# Reading a Strand-Paired Interface on Outer Membrane Protein W

A proline is the oddest feature of this site: it sits in a short loop that breaks up the long stretch of target strand along which the binder lies. The target is outer membrane protein W from Burkholderiales, a small β-barrel of the bacterial outer membrane. No binding was measured for this document; the structures and the outcomes alike are computed.

Target sequence: MAFTHFFTDNVAVELVGGIPPRHKIEGTDSFARYGQIGSAKQWSPTVLAKWFFGGADSKFRPYVGAGLNYTWFTDEKITNSTFQTQVLGGGFPSTSTVSTDSSLNPVLSVGATYAITKDWFVGLSVSYLPLKTTAKIDTTLANGQHSVTEAKITINPIVTFLSVGYRF

Starting binder sequence: GLLIIQFEYQYTEIDIDITNRIEDKDGNITVRKMKIFIIQTTFGEFIFLFDEDGNLIEAIFIDLN

This is the structural model for those sequences.
Amino acid sequence: MAFTHFFTDNVAVELVGGIPPRHKIEGTDSFARYGQIGSAKQWSPTVLAKWFFGGADSKFRPYVGAGLNYTWFTDEKITNSTFQTQVLGGGFPSTSTVSTDSSLNPVLSVGATYAITKDWFVGLSVSYLPLKTTAKIDTTLANGQHSVTEAKITINPIVTFLSVGYRF
Amino acid sequence: GLLIIQFEYQYTEIDIDITNRIEDKDGNITVRKMKIFIIQTTFGEFIFLFDEDGNLIEAIFIDLN
């Protein structure tokens, strides 16, 4: 969900938000027998400043955008008891605490809109939202052994949107 | 009123550097490291597992369609 406000013919600010997606962590190949192994909710409010080229009455309006994203996670958990015991606990009963750092991340965007008619328009955008975070899994085994797993995660999404709009 | 239809394509590279620190009852600490590199797209996911020396251990493709 996004709200865009133009301060001038060429400058706009856009706020991006929405319902936080719940990310599911699935096992692959060797872990496929476990299915879902964890989940977390991601919160990612984003503010973006956009500079539109051309005049306000131009059909073709390319733009560049830059902004900030603040990302944090809630409700991080291990959701599979067999994975908890056999993988994290090494075959022993265990408990784990999962936490993920918050992060402040840059956003870069380029795009354009084209007015087909006064009522119809098309748009294309490409956005880059690099994110770095650290997740920690702190596992305590029933035998007193303690394990700390730290995952430094770098995520570099490139997202392309092709849009068709109609004003009525 | 305003009606918008959007089509999304995404390409995402994910780099995960994992450090596992295990402390036994005697206070001895073992550290193990691993790298995971993931390429996610709208249509599928490639997962690459690397040991601490940078050798490829496993490559996996998951078709999301």
């Amino acid at each position: 969900m996004a709200f865009t406000h133009f301060f001038t013919d060429n400058v706009a600010v856009e706020l991006v938000g929405g319902i936080p997606p719940r990310h599911k962590i699935e096992g692959t190949d060797s872990f496929a027998r476990y299915g879902q192994i964890g989940s977390a909710k991601q919160w990612s409010p984003t503010v973006l400043a956009k500079w539109f080229f051309g005049g306000a009455d131009s059909k073709f309006r390319p733009y560049v955008g830059a902004g900030l994203n603040y990302t944090w996670f809630t409700d991080e958990k291990i959701t599979n008891s067999t994975f908890q015991t056999q993988v994290l606990g090494g075959g022993f009963p265990s408990t784990s605490t999962v936490s993920t750092d918050s992060s402040l991340n840059p956003v870069l965007s380029v795009g354009a809109t084209y007015a087909i008619t006064k009522d119809w328009f098309v748009g294309l955008s490409v956005s880059y939202l690099p994110l770095k975070t650290t997740a920690k899994i702190d596992t305590t085994l029933a035998n007193g052994q303690h394990s700390v797993t730290e995952a430094k995660i770098t995520i570099n999404p490139i997202v392309t949107f092709l849009s068709v709009g109609y004003r009525f | 009123g305003l009606l918008i239809i959007q089509f999304e394509y995404q390409y995402t590279e994910i780099d995960i550097d994992i450090t596992n620190r295990i402390e036994d009852k005697d206070g001895n600490i073992t550290v193990r490291k691993m790298k995971i590199f993931i390429i996610q797209t709208t249509f599928g996911e490639f997962i690459f597992l690397f040991d601490e020396d940078g050798n490829l251990i496993e490559a996996i493709f998951i078709d999301l369609n």

That proline is the target's Pro157. In the starting model, the binder's first strand ran antiparallel to target residues 146 to 168, and the two were joined by backbone hydrogen bonds at alternating binder positions, from Gly1 to Glu23. Many of the residues between them turned side chains toward the target: Leu2 lay against Phe121 and Arg167, Thr12 against Pro157, Ile14 against Ile155 and Ile16 against Ile153. Asn20 hydrogen-bonded to Ser147 and Thr149. On the binder's third strand, Glu58 sat near the target's Asp29, two like charges together. Each round below changed the working design, meaning the best one so far.

## Round 1: phenylalanine in place of Gly44

The variant with phenylalanine in place of Gly44 was predicted to have a higher affinity for the target than the starting design. Position 44 is on the binder's second strand, and neither the glycine nor the phenylalanine made a steady contact with the target. The contacts therefore do not explain the gain. Phe44 was carried forward.

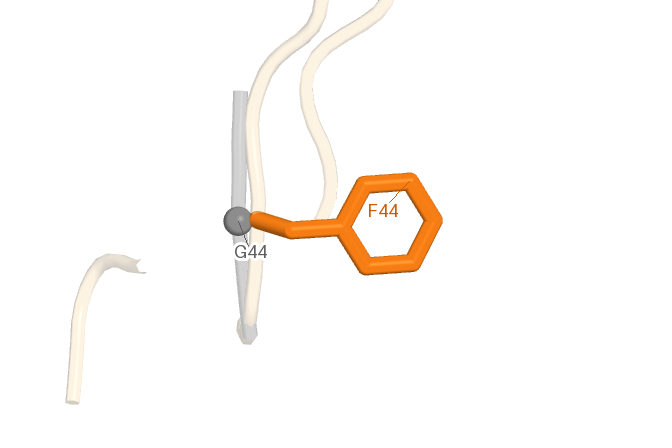
Phenylalanine in place of Gly44, old side chain gray and new one orange, with no target residue (blue) close enough to be drawn. Each close-up shows one of several predicted models, with close polar atoms joined by dashes; the text goes by what most predictions agree on, which may be fewer bonds.

## Round 2: lysine in place of Tyr9, aspartate in place of Glu13, tyrosine in place of Arg21, valine in place of Glu58

Together, these four substitutions likely made the binder a far looser one than the working design. Yet the backbone bonds at 9, 13 and 21, to Thr160, Asn156 and Val148, all survived, and Tyr21 added a backbone bond to Ser147. Val58 ended the like-charge pairing with Asp29 but touched nothing steadily. Elsewhere, Gln6 lost its hydrogen bond to Ser163 and Ile18 its contact with Ala151. These losses look too small to explain so large a drop, and no single substitution can be blamed. The working design stayed as it was.

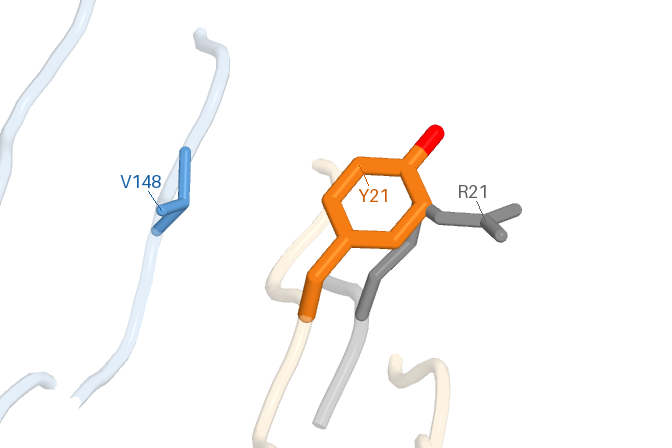
Tyrosine in place of Arg21, near the target's Val148.

## Round 3: aspartate in place of Thr12, methionine in place of Ile18, glutamine in place of Asn20, lysine in place of Glu58

This set was probably looser than the working design. Asp12 still lay against Pro157 and also reached Ile155. Met18 touched Phe83, Thr149 and Ala151, where Ile18 had met only Ala151. Gln20 gave up the bonds to Ser147 and Thr149 for one to the backbone of Leu88, and Lys58 made no steady contact. One possible cost is the charge of Asp12 against nonpolar Ile155 and Pro157, though four changes came at once. None was kept.

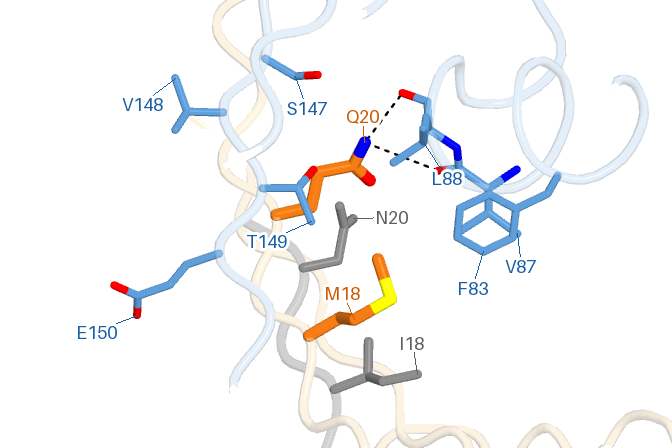
Glutamine in place of Asn20 and methionine in place of Ile18, with target residues including Phe83, Leu88, Ser147 and Thr149.

## Round 4: tyrosine in place of Leu2, phenylalanine in place of Ile4, threonine in place of Glu8, aspartate in place of Glu13

Introducing these four substitutions greatly decreased the binder's predicted affinity for the target. Tyr2 kept Leu2's neighbors, Phe121 and Arg167, and Phe4 settled on Phe121 and Gly165, which Ile4 had only grazed. Thr8 held on to Phe161 but lost Val159, perhaps because it is the shorter side chain. Asp13 kept its backbone bond to Asn156 and gained another hydrogen bond to that residue. The contacts do not account for the size of the fall, and the working design was unchanged.

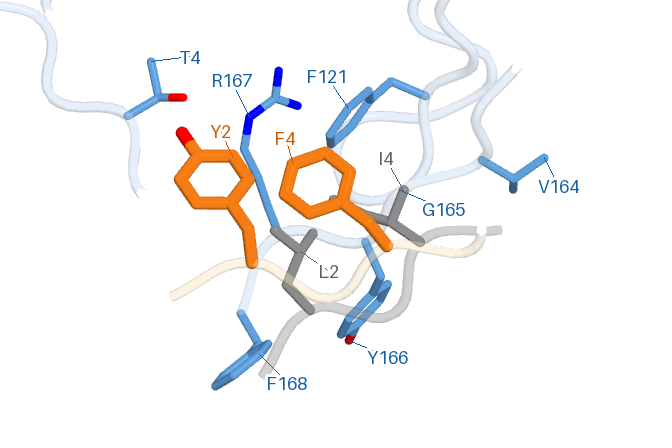
Tyrosine in place of Leu2 and phenylalanine in place of Ile4, with target residues including Phe121, Gly165 and Arg167.

## Round 5: tyrosine in place of Gly1, glutamine in place of Asp17

The affinity of this double variant was estimated to be lower than that of the working design. Tyr1 kept the backbone bond to Phe168 and spread over Phe3, His5 and Phe168, contacts that glycine, with no side chain, could not make. Gln17 kept Asp17's backbone bond to Lys152. Leu2 picked up Thr4 and Phe6, while Gln6 lost its bond to Ser163. More contact did not mean a better prediction here, and the model does not show why. Both changes were dropped.

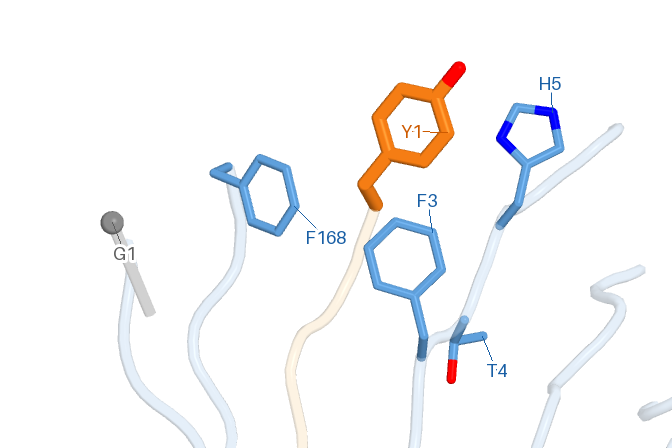
Tyrosine in place of Gly1, the old binder laid onto the new pose, with the target's Phe3, Thr4, His5 and Phe168.

## Round 6: lysine in place of Phe37, phenylalanine in place of Ile38

This pair likely made the binder tighter than the working design. Both positions are on the second strand, and neither had touched the target steadily before. Afterward, Lys37 made a backbone hydrogen bond to Thr28, and Phe38 lay against Lys24 and Ile25. Nearby, Met34 reached Phe31 and Val87. Glu23 lost its backbone bond to His146, so the gain was not free. The larger nonpolar surface of Phe38 may have suited Ile25, but the pair was not separated. Both substitutions joined the working design.

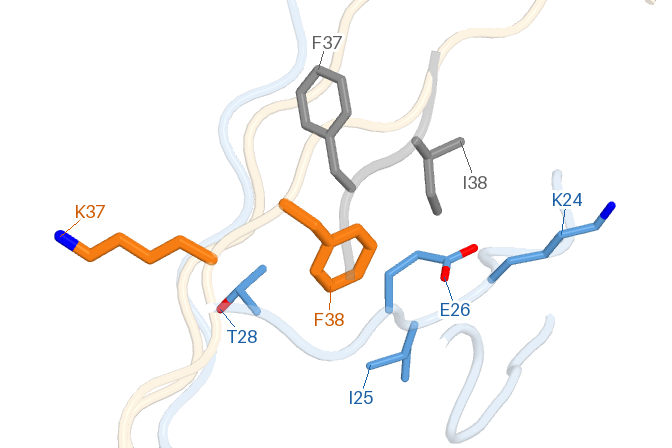
Phenylalanine in place of Ile38 and lysine in place of Phe37, the old binder laid onto the new pose, with the target's Lys24, Ile25, Glu26 and Thr28.

## Round 7: arginine in place of Ile5, methionine in place of Ile18

This pair was probably indistinguishable from the working design. Arg5 kept the backbone bond to Val164, which was Ile5's only listed contact; that may be why so different a side chain was tolerated. Met18 again touched Phe83, Thr149 and Ala151, while Ile16 let go of Ala151. Neither substitution was carried forward.

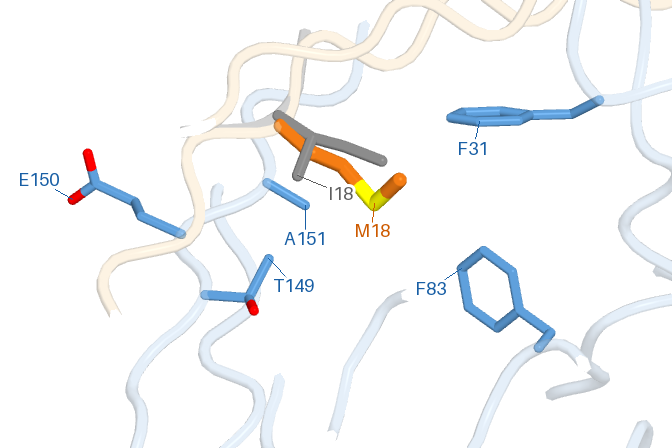
Methionine in place of Ile18, with target residues including Phe31, Phe83, Thr149 and Ala151.

## Round 8: aspartate in place of Ile16, tyrosine in place of Asp24, leucine in place of Met34, isoleucine in place of Phe38

Introducing these four substitutions sharply decreased the binder's predicted affinity for the target. The model could not place this variant reliably, so there are no new contacts to compare. Before the change, Ile16 lay on Ala151 and Ile153, Met34 on Phe31 and Val87, and Phe38 on Lys24 and Ile25, while Asp24 only brushed Gln145. A charged Asp16 facing nonpolar Ile153 is a plausible part of the trouble, but the four were never tested apart. The working design stood.

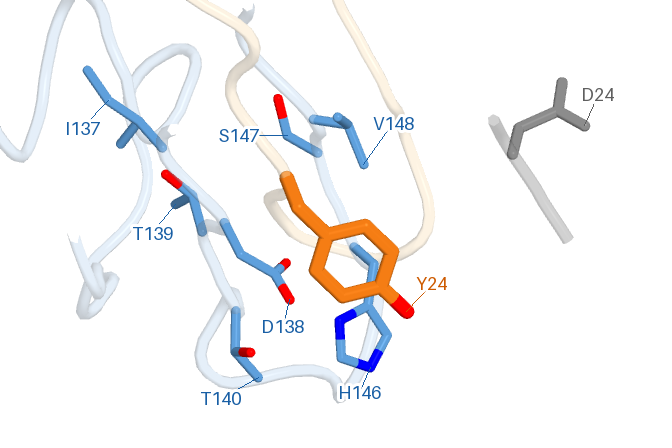
Tyrosine in place of Asp24, the variant laid onto the earlier design's pose, with target residues including His146, Ser147 and Val148.

## Round 9: glutamine in place of Asn20

The affinity of the variant with glutamine in place of Asn20 was estimated to be close to that of the working design. Asn20 had bonded to Ser147 and Thr149. Gln20 kept Thr149, lost Ser147, and reached the backbone of Val87 and Leu88 instead. Both side chains are polar, and one set of hydrogen bonds seems to have roughly paid for the other. Asn20 stayed.

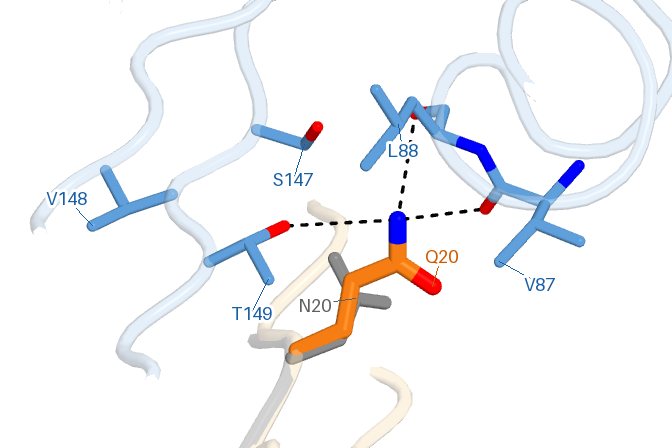
Glutamine in place of Asn20, with the target's Val87, Leu88, Ser147, Val148 and Thr149.

## Round 10: serine in place of Thr12

Serine in place of Thr12 likely made the binder neither tighter nor looser than the working design. Both residues lay against Pro157. Both are also small and carry a hydroxyl group, which fits the lack of change. Thr12 stayed.

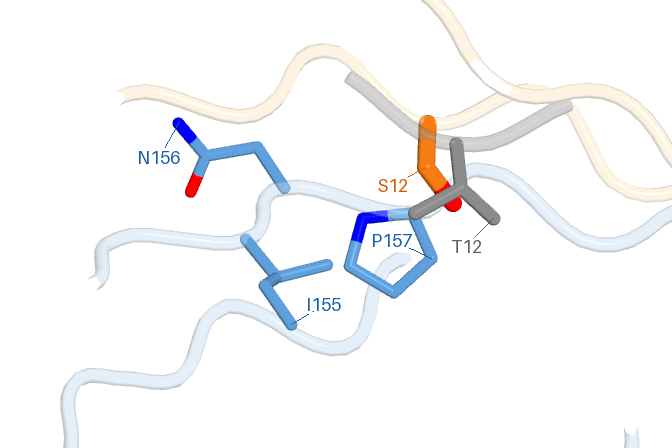
Serine in place of Thr12, with the target's Ile155, Asn156 and Pro157.

## Round 11: histidine in place of Tyr11

This substitution was probably indistinguishable from the working design. Tyr11 met the target through a backbone bond to Ile158, and His11 made the same one. With no side-chain contact listed for either, the swap may have had little to disturb. Tyr11 stayed.

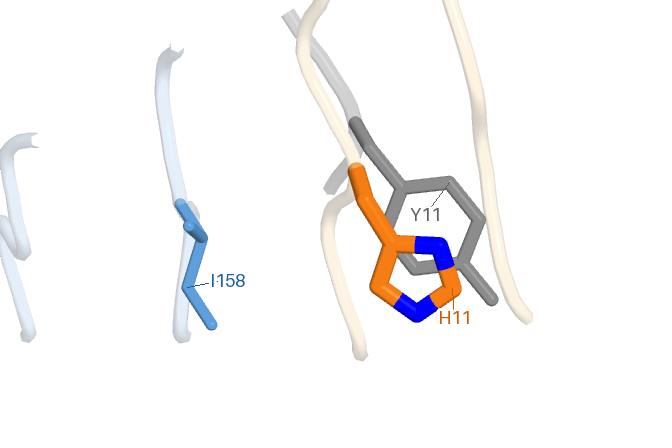
Histidine in place of Tyr11, beside the target's Ile158.

## Round 12: methionine in place of Ile18, leucine in place of Ile36, phenylalanine in place of Lys37, isoleucine in place of Phe38

Introducing these four substitutions decreased the binder's predicted affinity for the target. Two of them undid round 6. Phe37 lost the backbone bond to Thr28, Ile38 lost Lys24 and Ile25, and Leu36 lost Ile36's contact with Phe31. Met18 still touched Ala151. The second strand's loosened hold is the likeliest cause, though the shares cannot be divided. The working design was kept.

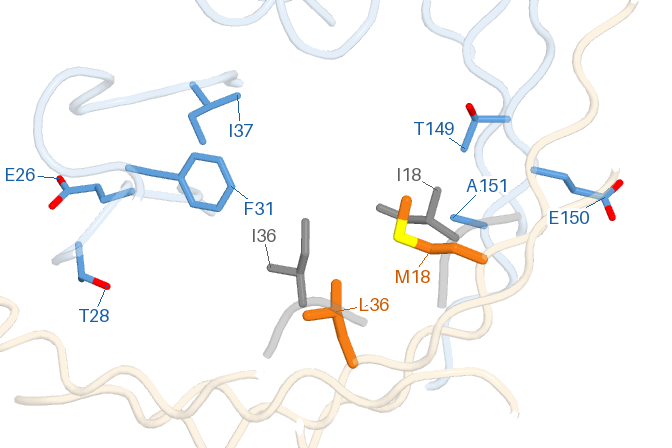
Methionine in place of Ile18 and leucine in place of Ile36, with target residues including Thr28, Phe31, Thr149 and Ala151.

## Round 13: leucine in place of Ile36

The affinity of the variant with leucine in place of Ile36 was estimated to be close to that of the working design. Both side chains rested on Phe31, and they are nonpolar and equal in size, so similar results are unsurprising. Ile36 stayed.

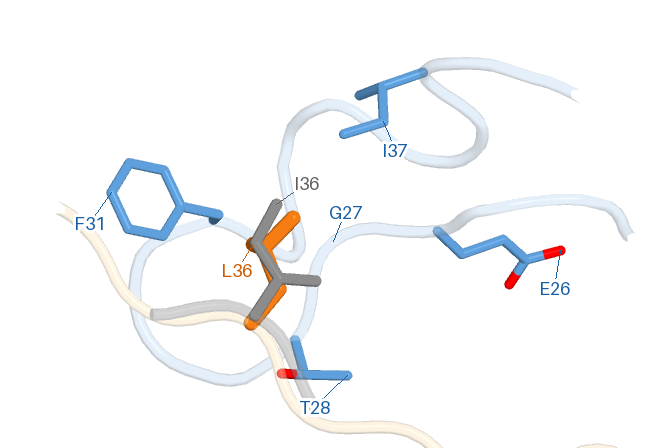
Leucine in place of Ile36, with target residues including Thr28, Phe31 and Ile37.

## Round 14: tryptophan in place of Ile14, methionine in place of Ile18, glutamine in place of Asn20, tyrosine in place of Phe46

This set likely made the binder tighter than the working design. Ile14 had touched only Ile155; Trp14 covered His23, Ile25, Phe73, Ile153 and Ile155. Tyr46 rested on Gly18 and Ile19 and its side chain bonded to the backbone of Ile19, where Phe46 had made no steady contact. Met18 touched Thr149 and Ala151, and Gln20 bonded to the backbone of Val87 and Leu88. Phe44 now reached Ile19, but Gln6 lost its bond to Ser163. Since Gln20 alone, and Met18 alongside Arg5, had changed little, the gain more likely came from Trp14, Tyr46 or both. All four were carried forward.

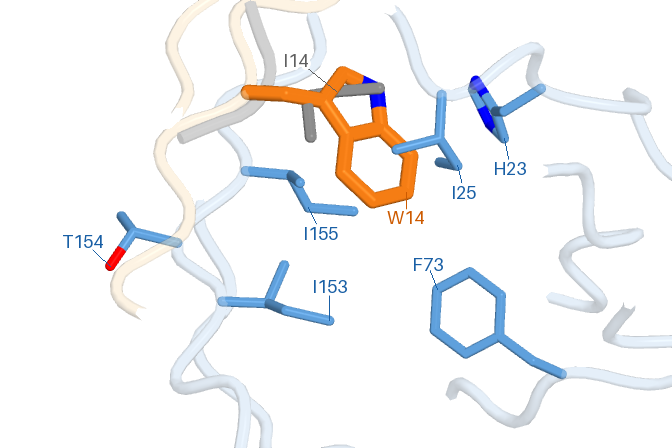
Tryptophan in place of Ile14, with target residues including His23, Ile25, Phe73, Ile153 and Ile155.

## Round 15: glutamate in place of Gln6

Glutamate in place of Gln6 was probably indistinguishable from the working design. Gln6 had rested on Ser163; Glu6 did too, and added a hydrogen bond to it. That extra bond brought no predicted benefit, and the contacts do not say what offset it. Gln6 stayed.

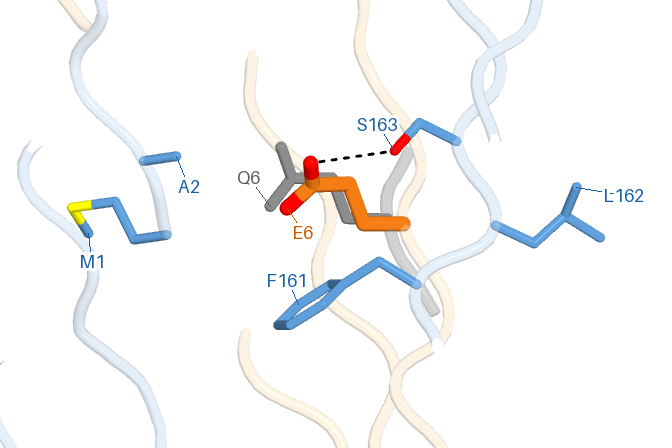
Glutamate in place of Gln6, with target residues including Met1, Ala2, Phe161 and Ser163.

## Round 16: serine in place of Thr12

Introducing serine in place of Thr12, now beside Trp14, increased the binder's predicted affinity for the target. Serine lay against Ile155 and Pro157, just as threonine had, and Glu13 lost its backbone bond to Asn156. Nothing in those contacts explains the gain. The same swap had made no difference in round 10, so its effect may depend on the surrounding residues. Ser12 was carried forward.

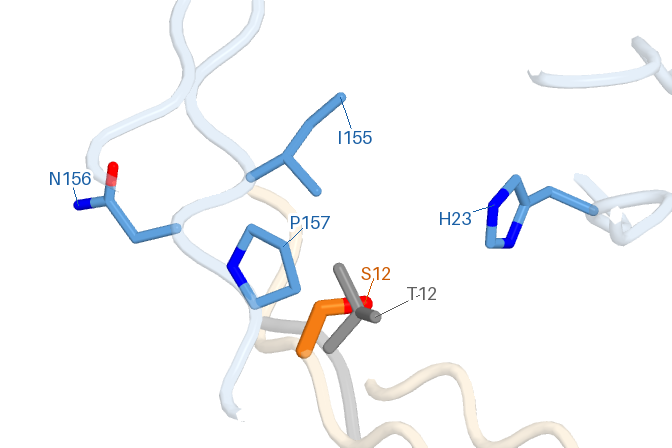
Serine in place of Thr12, with the target's His23, Ile155, Asn156 and Pro157.

## The final design

The last working design was the best overall, and it was predicted to bind far more tightly than the starting one. It carried Ser12, Trp14, Met18, Gln20, Lys37, Phe38, Phe44 and Tyr46.

Final binder sequence: GLLIIQFEYQYSEWDIDMTQRIEDKDGNITVRKMKIKFIQTTFFEYIFLFDEDGNLIEAIFIDLN

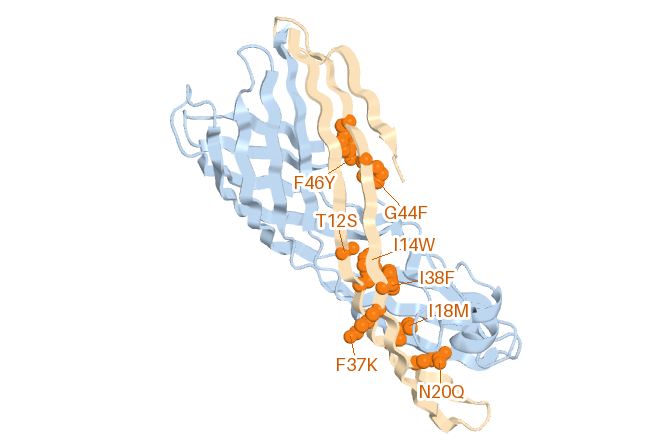
The whole final complex, target pale blue and binder pale orange, with the side chains that differ from the start as orange spheres.

## What this target wants from a binder

The predictions favor a first strand that pairs, backbone to backbone, with target residues 146 to 168. Where that pairing is the only contact, as at positions 5 and 11, the side chain seems fairly free to vary.

The side chains between those pairs matter more. Position 14 seems to want a broad aromatic such as tryptophan over Ile25, Ile153 and Ile155, though it was tested only in company. Position 16 probably needs to stay nonpolar. Position 18 accepts isoleucine or methionine, and position 20 accepts either polar amide, asparagine or glutamine. Position 12 suits a small hydroxyl residue, with serine favored only in the later design.

The second strand adds a further hold. Phe38 against Ile25, with Lys37 beside it, did well as a pair, and both sets that restored isoleucine at 38 did worse. A nonpolar residue at 36 suits Phe31. Phe44 helped on its own, and Tyr46 is a promising partner for Ile19.

The clearest cautions concern aspartate at 12 or 16, where it would face nonpolar residues, and aspartate in place of Glu13, which appeared in two much weaker sets. None of these was tested alone. Replacing Glu58 to relieve its clash of charge with Asp29 did not rescue either set that tried it. Finally, added contacts were an unreliable guide: new aromatics at positions 1, 2 and 4 touched the target, yet the sets containing them were predicted to be worse.